The target is a eukaryotic SKP1-like protein. Its binding site here is a group of helices bordered by loops, and the binder is a nanobody.

Target sequence: MSSFAAESKTEGIKLISHEGESFSVPIEVAKMSALVSTMLSGDEEEDQDKEIPLPNVKAPILAKVIEFCKHHVTDPMTPFEKPLKDADLTKLIQEFYATFIMSTDNDTLYHLTLAANYLDISPLLDLCSARIASFIKDKTVEQIRENLNIVCDFTPEEEAQVREENKWADDL

Starting nanobody: EVQLQASGGGLVQAGGSLRLSCAASRSIRNILFNGWYRQAPGKQRELVASIGNNDLTVYPDSVKGRFAISRDNAENTVYLQMNSLKPEDTAVYYCNTFDLLRGDFWGQGTQVTVSS

The two are predicted to dock like this:
């Protein structure tokens, strides 16, 4: 009875959304993000009460990221074969992941893809990319662009920071 | 400025092969996918191959098994290997890169003509 109580930390890492909303998650869930893992490996504390600000991720998107990561740590997603064998993802991966991404509207899909890229969560980026791939083959260029060019709702400051990080690619 | 340059088109007999190249003038960091599209006279531009940032590839049924897209990140170049070419593959072929932050980059077209 004794040693279990000494190790009971229910939620160790606080992820702070763009709006300042706090999401407490186990450290192994947080570490699915290579960005967050880097922040944790540089800490001077061993305390699991660390707060990690994620100013580029809005709370609704962060909630979905956490939902994905929590499931993934206990049931890792089946890797996609290359090339994509079927547009119906339910035939390729576990039902949780297929349902998770197929129920996602296109605006949310775009923002989830941005978040997965920013946080460097490879299996989530793979899932988002596969979903986009699953509908590309039946669309015209114009339709694909319309679906993927949904206006980002980041603040001008957040957009300026992203542009500064990528200013070498500023000619379109 | 990033520019895409497509090359490798030409005239080929049915059953033949061609390899198209699409070179970027510099690295594009946040690629969601690269693609090859084609446009025959009087028709809309259509996808013939896509490769995602995770190397996941997509082909429409019309070219599946005959065309293969690949990418060389060290050379900033995307390739389209076209085998078992048919006269209906005759078109101008365009390469595309879609960046998550910057949107579309398009190359100039390269003509592929397949004679019977």
């Amino acid at each position: 009875m004794s040693s279990f109580a000494a190790e009971s930390k229910t939620e160790g890492i606080k992820l702070i959304s763009h709006e300042g909303e706090s999401f407490s998650v186990p450290i192994e869930v947080a570490k699915m993000s290579a960005l967050v893992s880097t922040m944790l490996s540089g800490d001077e504390e061993e305390d699991q009460d660390k707060e990690i600000p994620l100013p580029n991720v809005k709370a609704p998107i962060l909630a979905k990221v956490i939902e994905f990561c929590k499931h993934h740590v206990t049931d890792p997603m089946t890797p996609f074969e290359k090339p994509l064998k079927d547009a119906d993802l339910t035939k390729l991966i576990q039902e949780f992941y297929a349902t998770f991404i197929m129920s996602t509207d296109n605006d949310t899909l775009y923002h989830l893809t941005l978040a997965a890229n920013y946080l460097d969560i490879s299996p989530l980026l793979d899932l988002c990319s596969a979903r986009i791939a699953s509908f590309i083959k039946d669309k015209t260029v114009e339709q694909i662009r319309e679906n993927l060019n949904i206006v980002c709702d980041f603040t001008p400051e957040e957009e300026a920071q992203v542009r500064e990080e990528n200013k070498w690619a500023d000619d379109l | 400025e990033v520019q895409l340059q497509a090359s490798g088109g030409g005239l080929v007999q049915a059953g033949g092969s061609l390899r198209l190249s699409c070179a970027a003038s510099r690295s594009i960091r946040n690629i969601l996918f690269n693609g090859w599209y084609r446009q025959a006279p009087g028709k809309q531009r259509e996808l013939v191959a896509s490769i995602g940032n995770n190397d996941l590839t997509v082909y429409p049924d019309s070219v599946k098994g005959r065309f293969a897209i690949s990418r060389d990140n060290a050379e900033n170049t995307v390739y389209l290997q076209m085998n078992s070419l048919k006269p209906e593959d005759t078109a101008v072929y365009y390469c595309n890169t879609f960046d998550l932050l910057r949107g579309d980059f398009w190359g100039q077209g390269t003509q592929v003509t397949v004679s019977s």

Every structure and change in binding described here comes from computation, not measurement. Residues are numbered sequentially along each chain, not by an antibody scheme.

Problem. Binder D55, in CDR2, rests against target K82. What does D55G do?

Solution. Computed binding drops sharply. Glycine hardly reaches K82, the nanobody shifts, and binder L100 loses its backbone hydrogen bond to target Y110. The loop may need a side chain here to steady it. The starting design stays.

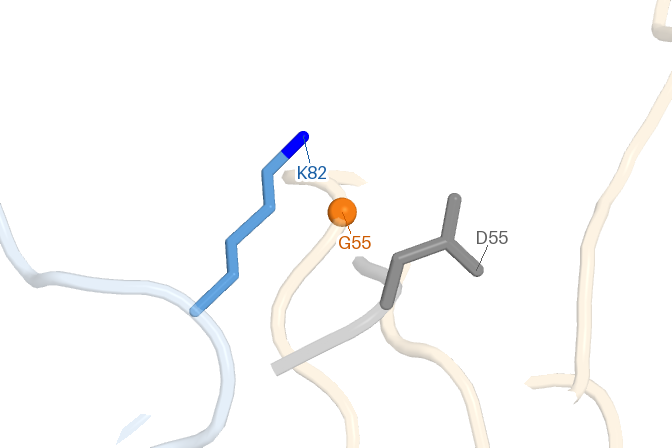
D55G beside target K82, with the old side chain gray, the new one orange and target residues blue. Here and below, any dashes link polar atoms that lie close in one sampled model; the discussion ignores those that don't recur across predictions.

Problem. Binder G52, also in CDR2, has no lasting contact with the target. How does G52F fare?

Solution. The modelled interface improves, making this the best design so far. The pose adjusts, and F52 lies against target S129, I132, A133 and I136. The ring probably covers a largely hydrophobic helix face that glycine cannot reach.

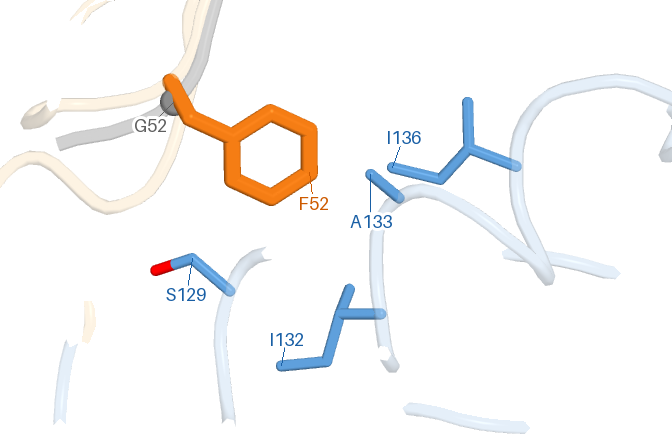
G52F with target S129, I132, A133 and I136.

Problem. Binder N53 now only grazes target L125 and S129. What follows from N53A?

Solution. Predicted binding is about the same, and the mutation is not kept. Alanine makes no stable contact, suggesting that the asparagine contributes little.

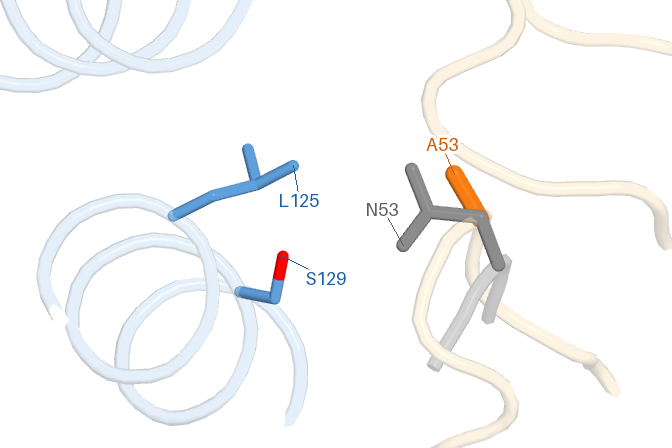
N53A near target L125 and S129.

Problem. Binder L32 touches target I132, T57 shares a backbone hydrogen bond with target L84, Y59 meets target P83, and F98 has no steady partner. What about L32Y, T57I, Y59L and F98L together?

Solution. This mutant is computed to be strongly unfavorable. Y32 adds target T113 and S129, and L98 brushes target R145. I57 touches P83 but lacks the L84 bond, while L59 loses contact. A looser hold on that target loop may be responsible, though no mutation is isolated.

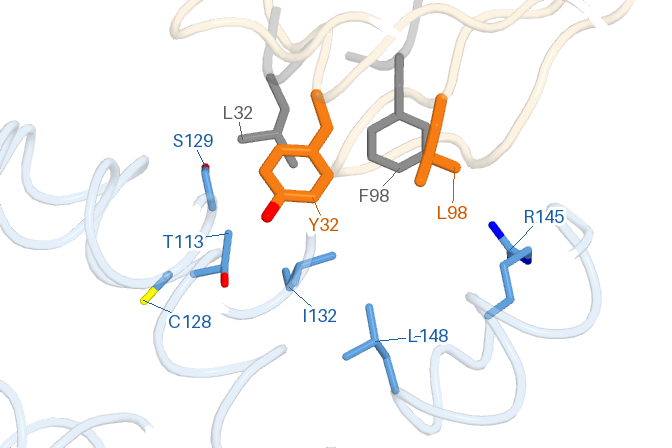
L32Y and F98L with target T113, S129, I132 and R145.

Problem. Binder N30 hydrogen-bonds to target N117, and L56 sits against target L84 and A130. With Y59 and F98 placed as before, what comes of N30I, L56I, Y59G and F98V?

Solution. Computed binding hardly changes, so none is adopted. In a shifted pose, I30 meets target N166, I56 meets target F80 and A130, and the G59 backbone bonds to target K137, while V98 stays unengaged. Gains and losses may cancel.

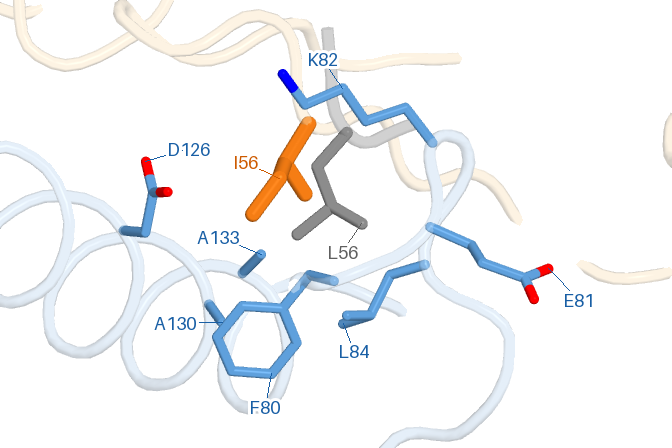
L56I among target F80, L84 and A130.

Problem. Binder V58 lies against target A133 and K137, F52 covers the same helix, N53 makes only light contact, and T57 bonds to target L84. How do F52S, N53L, T57I and V58E fare?

Solution. The modelled interface deteriorates badly. No reliable pose emerges, so new contacts cannot be read. Losing the ring and putting a charge beside nonpolar A133 are both plausible costs.

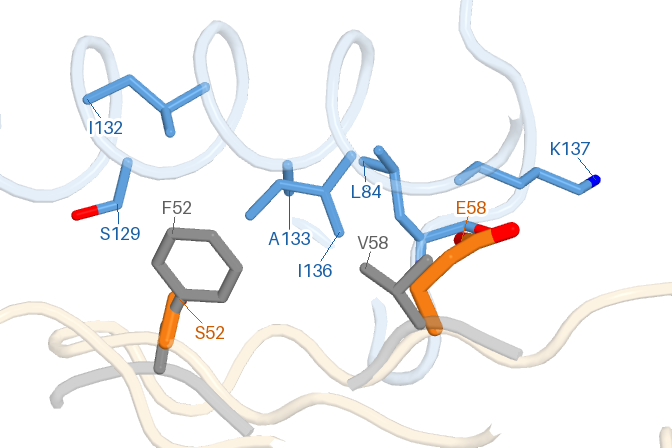
F52S and V58E overlaid on the earlier pose, with target I132, A133, I136 and K137.

Problem. Binder N54 hydrogen-bonds to target D126 and, through its backbone, to target K82. With its neighbors placed as just described, what do F52G, N53S, N54L and T57L do?

Solution. Computed binding falls steeply. The pose shifts: S53 meets target S129, while L54 contacts target F80, L84 and A130 and takes over the L84 backbone bond. G52 and L57 have no stable partners, and the rearrangement apparently cannot compensate.

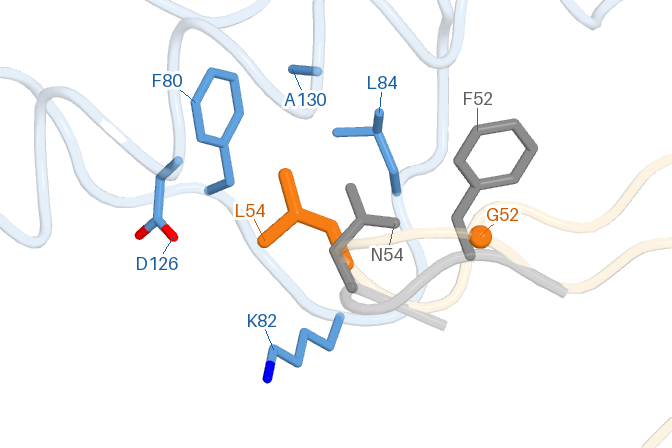
N54L and F52G with target F80, K82, L84, D126 and A130, the old binder overlaid on the new pose.

Problem. Binder D104, in CDR3, forms a salt bridge with target R145, while N53, T57 and V58 lie by target S129, L84 and A133 respectively. What happens with N53F, T57W, V58Y and D104N?

Solution. The combination is computed to be highly unfavorable, and its placement is uncertain. Three new aromatic side chains may crowd CDR2, and neutral asparagine cannot form the salt bridge.

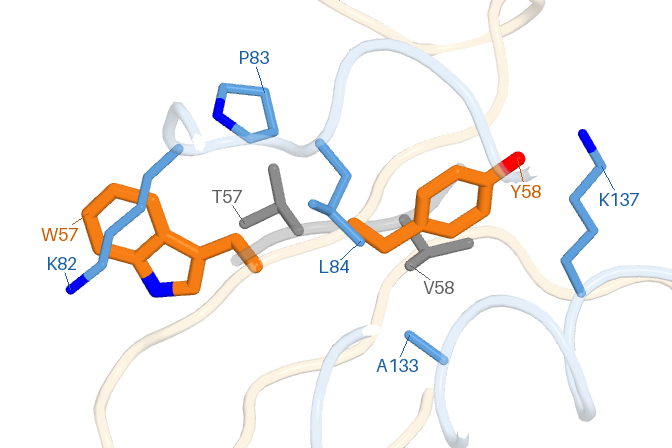
T57W and V58Y with target P83, L84, A133 and K137.

Problem. Return to binder N54, bonded to target K82 and D126. What does N54T do alone?

Solution. Computed binding goes up, and T54 joins F52 in the best design so far. Threonine gives up the D126 hydrogen bond but keeps the K82 backbone bond and nestles against target L125 and D126. Binder T57 also gains target P83. The compact, branched side chain probably fits more snugly.

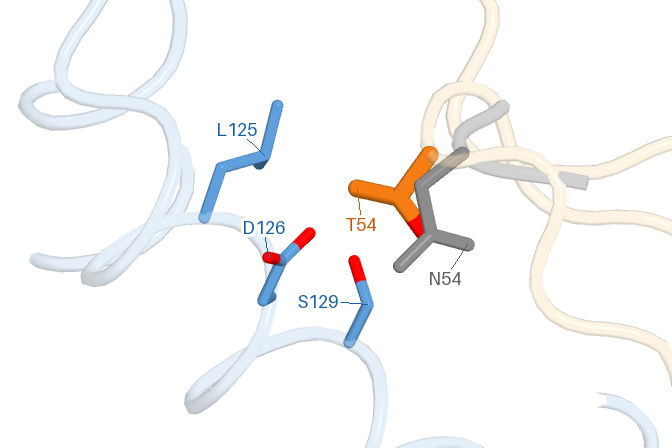
N54T beside target L125, D126 and S129.

Problem. Binder L56 touches target L84 in the loop and A130 in the helix. How does L56W compare?

Solution. The modelled interface deteriorates greatly. Tryptophan contacts target F80, K82 and L84, but the nanobody moves. Binder T57 loses its L84 bond, and both T57 and Y59 leave target P83. The large ring seems to pry this stretch of CDR2 away.

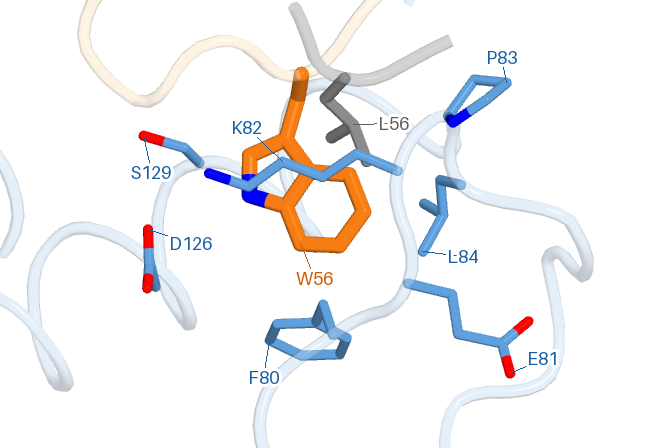
L56W with target F80, K82, P83 and L84.

Problem. Binder F98, in CDR3, now skims target L148. What is the effect of F98Y?

Solution. It is computed to be roughly neutral, and F98 stays. Tyrosine makes fuller contact with L148, which apparently adds little.

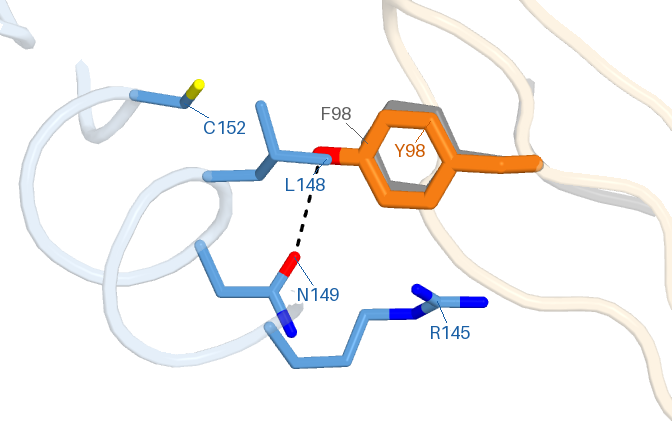
F98Y near target R145, L148, N149 and C152.

Problem. Binder R29 and L32, in CDR1, touch target W168 and T113 respectively. L56 meets target L84 and A130, and F98 skims target L148. What about R29Y, L32T, L56G and F98A?

Solution. Computed binding goes far down, leaving no trustworthy pose. Shrinking three hydrophobic side chains may remove needed packing, but their separate effects are unknown.

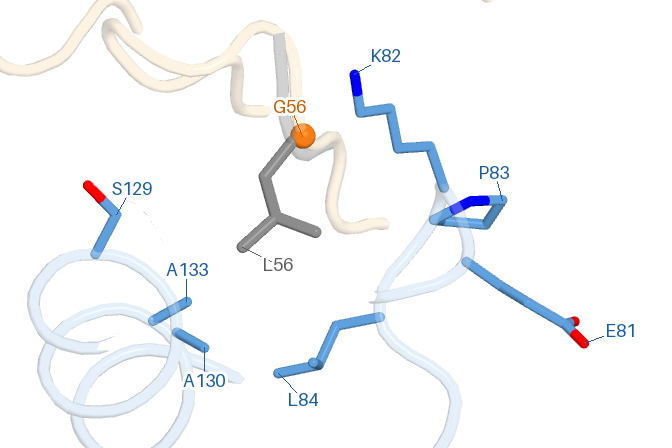
L56G overlaid on the earlier pose, with target P83, L84 and A130.

Problem. Binder N53 grazes target N117, L125 and S129, F98 and R102 brush target L148 and N166 respectively, and D104 pairs with target R145. What do N53S, F98L, R102L and D104A yield?

Solution. The modelled interface improves, and all four enter the best design so far. The pose shifts, bringing L98 against target I150 and binder F33 against target I136. S53, L102 and A104 only graze target L125, V162 and R145 respectively. New hydrophobic packing may outweigh the lost salt bridge, though no single mutation can take credit.

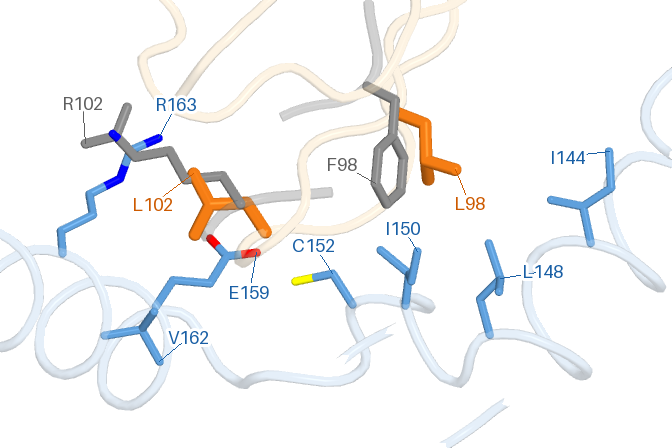
F98L and R102L with target L148, I150 and V162.

Problem. Binder F33 contacts target I136, which S50 also brushes. D55 rests on target K82, and L102 skims target V162. How do F33E, S50K, D55H and L102N fare?

Solution. They are computed to be very unfavorable, and the complex cannot be modelled with confidence. One possible cause is placing two charges beside hydrophobic I136.

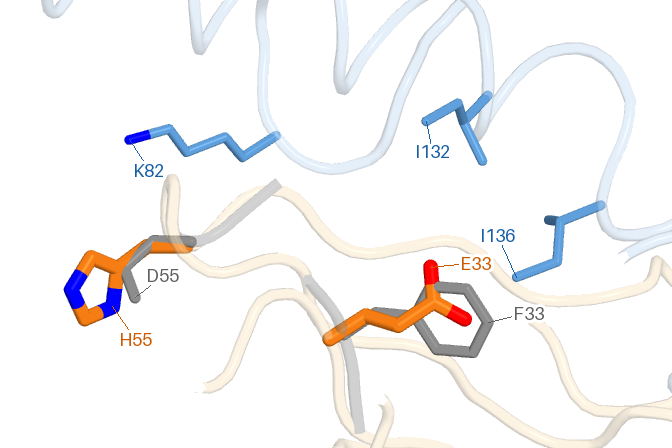
F33E and D55H overlaid on the earlier pose, with target K82, I132 and I136.

Problem. Binder L100 sits among target Y110, T113, L114 and N117, its backbone bonded to Y110. What does L100F do?

Solution. Computed binding goes down sharply. Phenylalanine keeps the bond but no longer packs against Y110. Binder L47 gains target I136, while F33 loses it and N30 loses its bond to target N117. The rigid ring probably fits less well than leucine and unsettles CDR1.

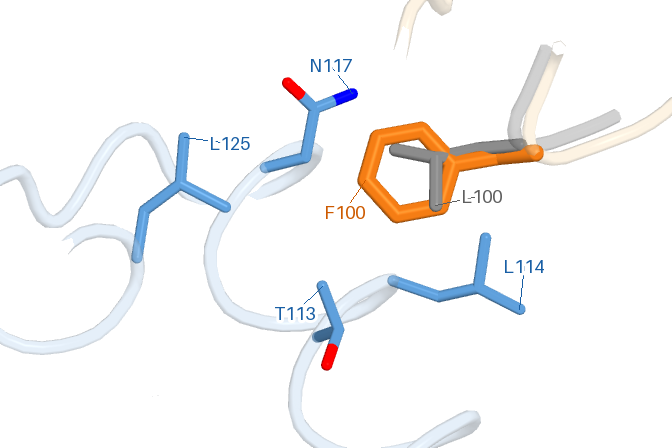
L100F with target T113, L114, N117 and L125, the old binder overlaid on the new pose.

The best design overall carries G52F, N53S, N54T, F98L, R102L and D104A. Its predicted binding is far better than that of the start, with a confidently modelled interface.

Final nanobody: EVQLQASGGGLVQAGGSLRLSCAASRSIRNILFNGWYRQAPGKQRELVASIFSTDLTVYPDSVKGRFAISRDNAENTVYLQMNSLKPEDTAVYYCNTLDLLLGAFWGQGTQVTVSS

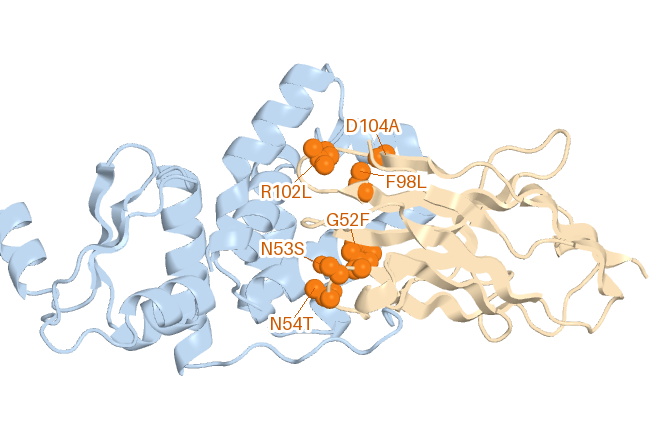
The final complex, with the target pale blue, the binder pale orange and the mutated side chains as orange spheres.

The predictions favor well-fitted hydrophobic side chains against the target's helices: an aromatic ring at binder position 52, leucine at 100, and F33 and V58 alongside target I136. Along the target's K82 to L84 loop, they favor threonine at binder position 54, D55, a medium aliphatic residue at 56, and T57 with its backbone bond intact. Binder positions 53 and 98 tolerate several side chains, and the salt bridge from 104 appears dispensable. They argue against glycine at 55, tryptophan at 56, phenylalanine at 100 and, less certainly, new charges facing the hydrophobic helix surface.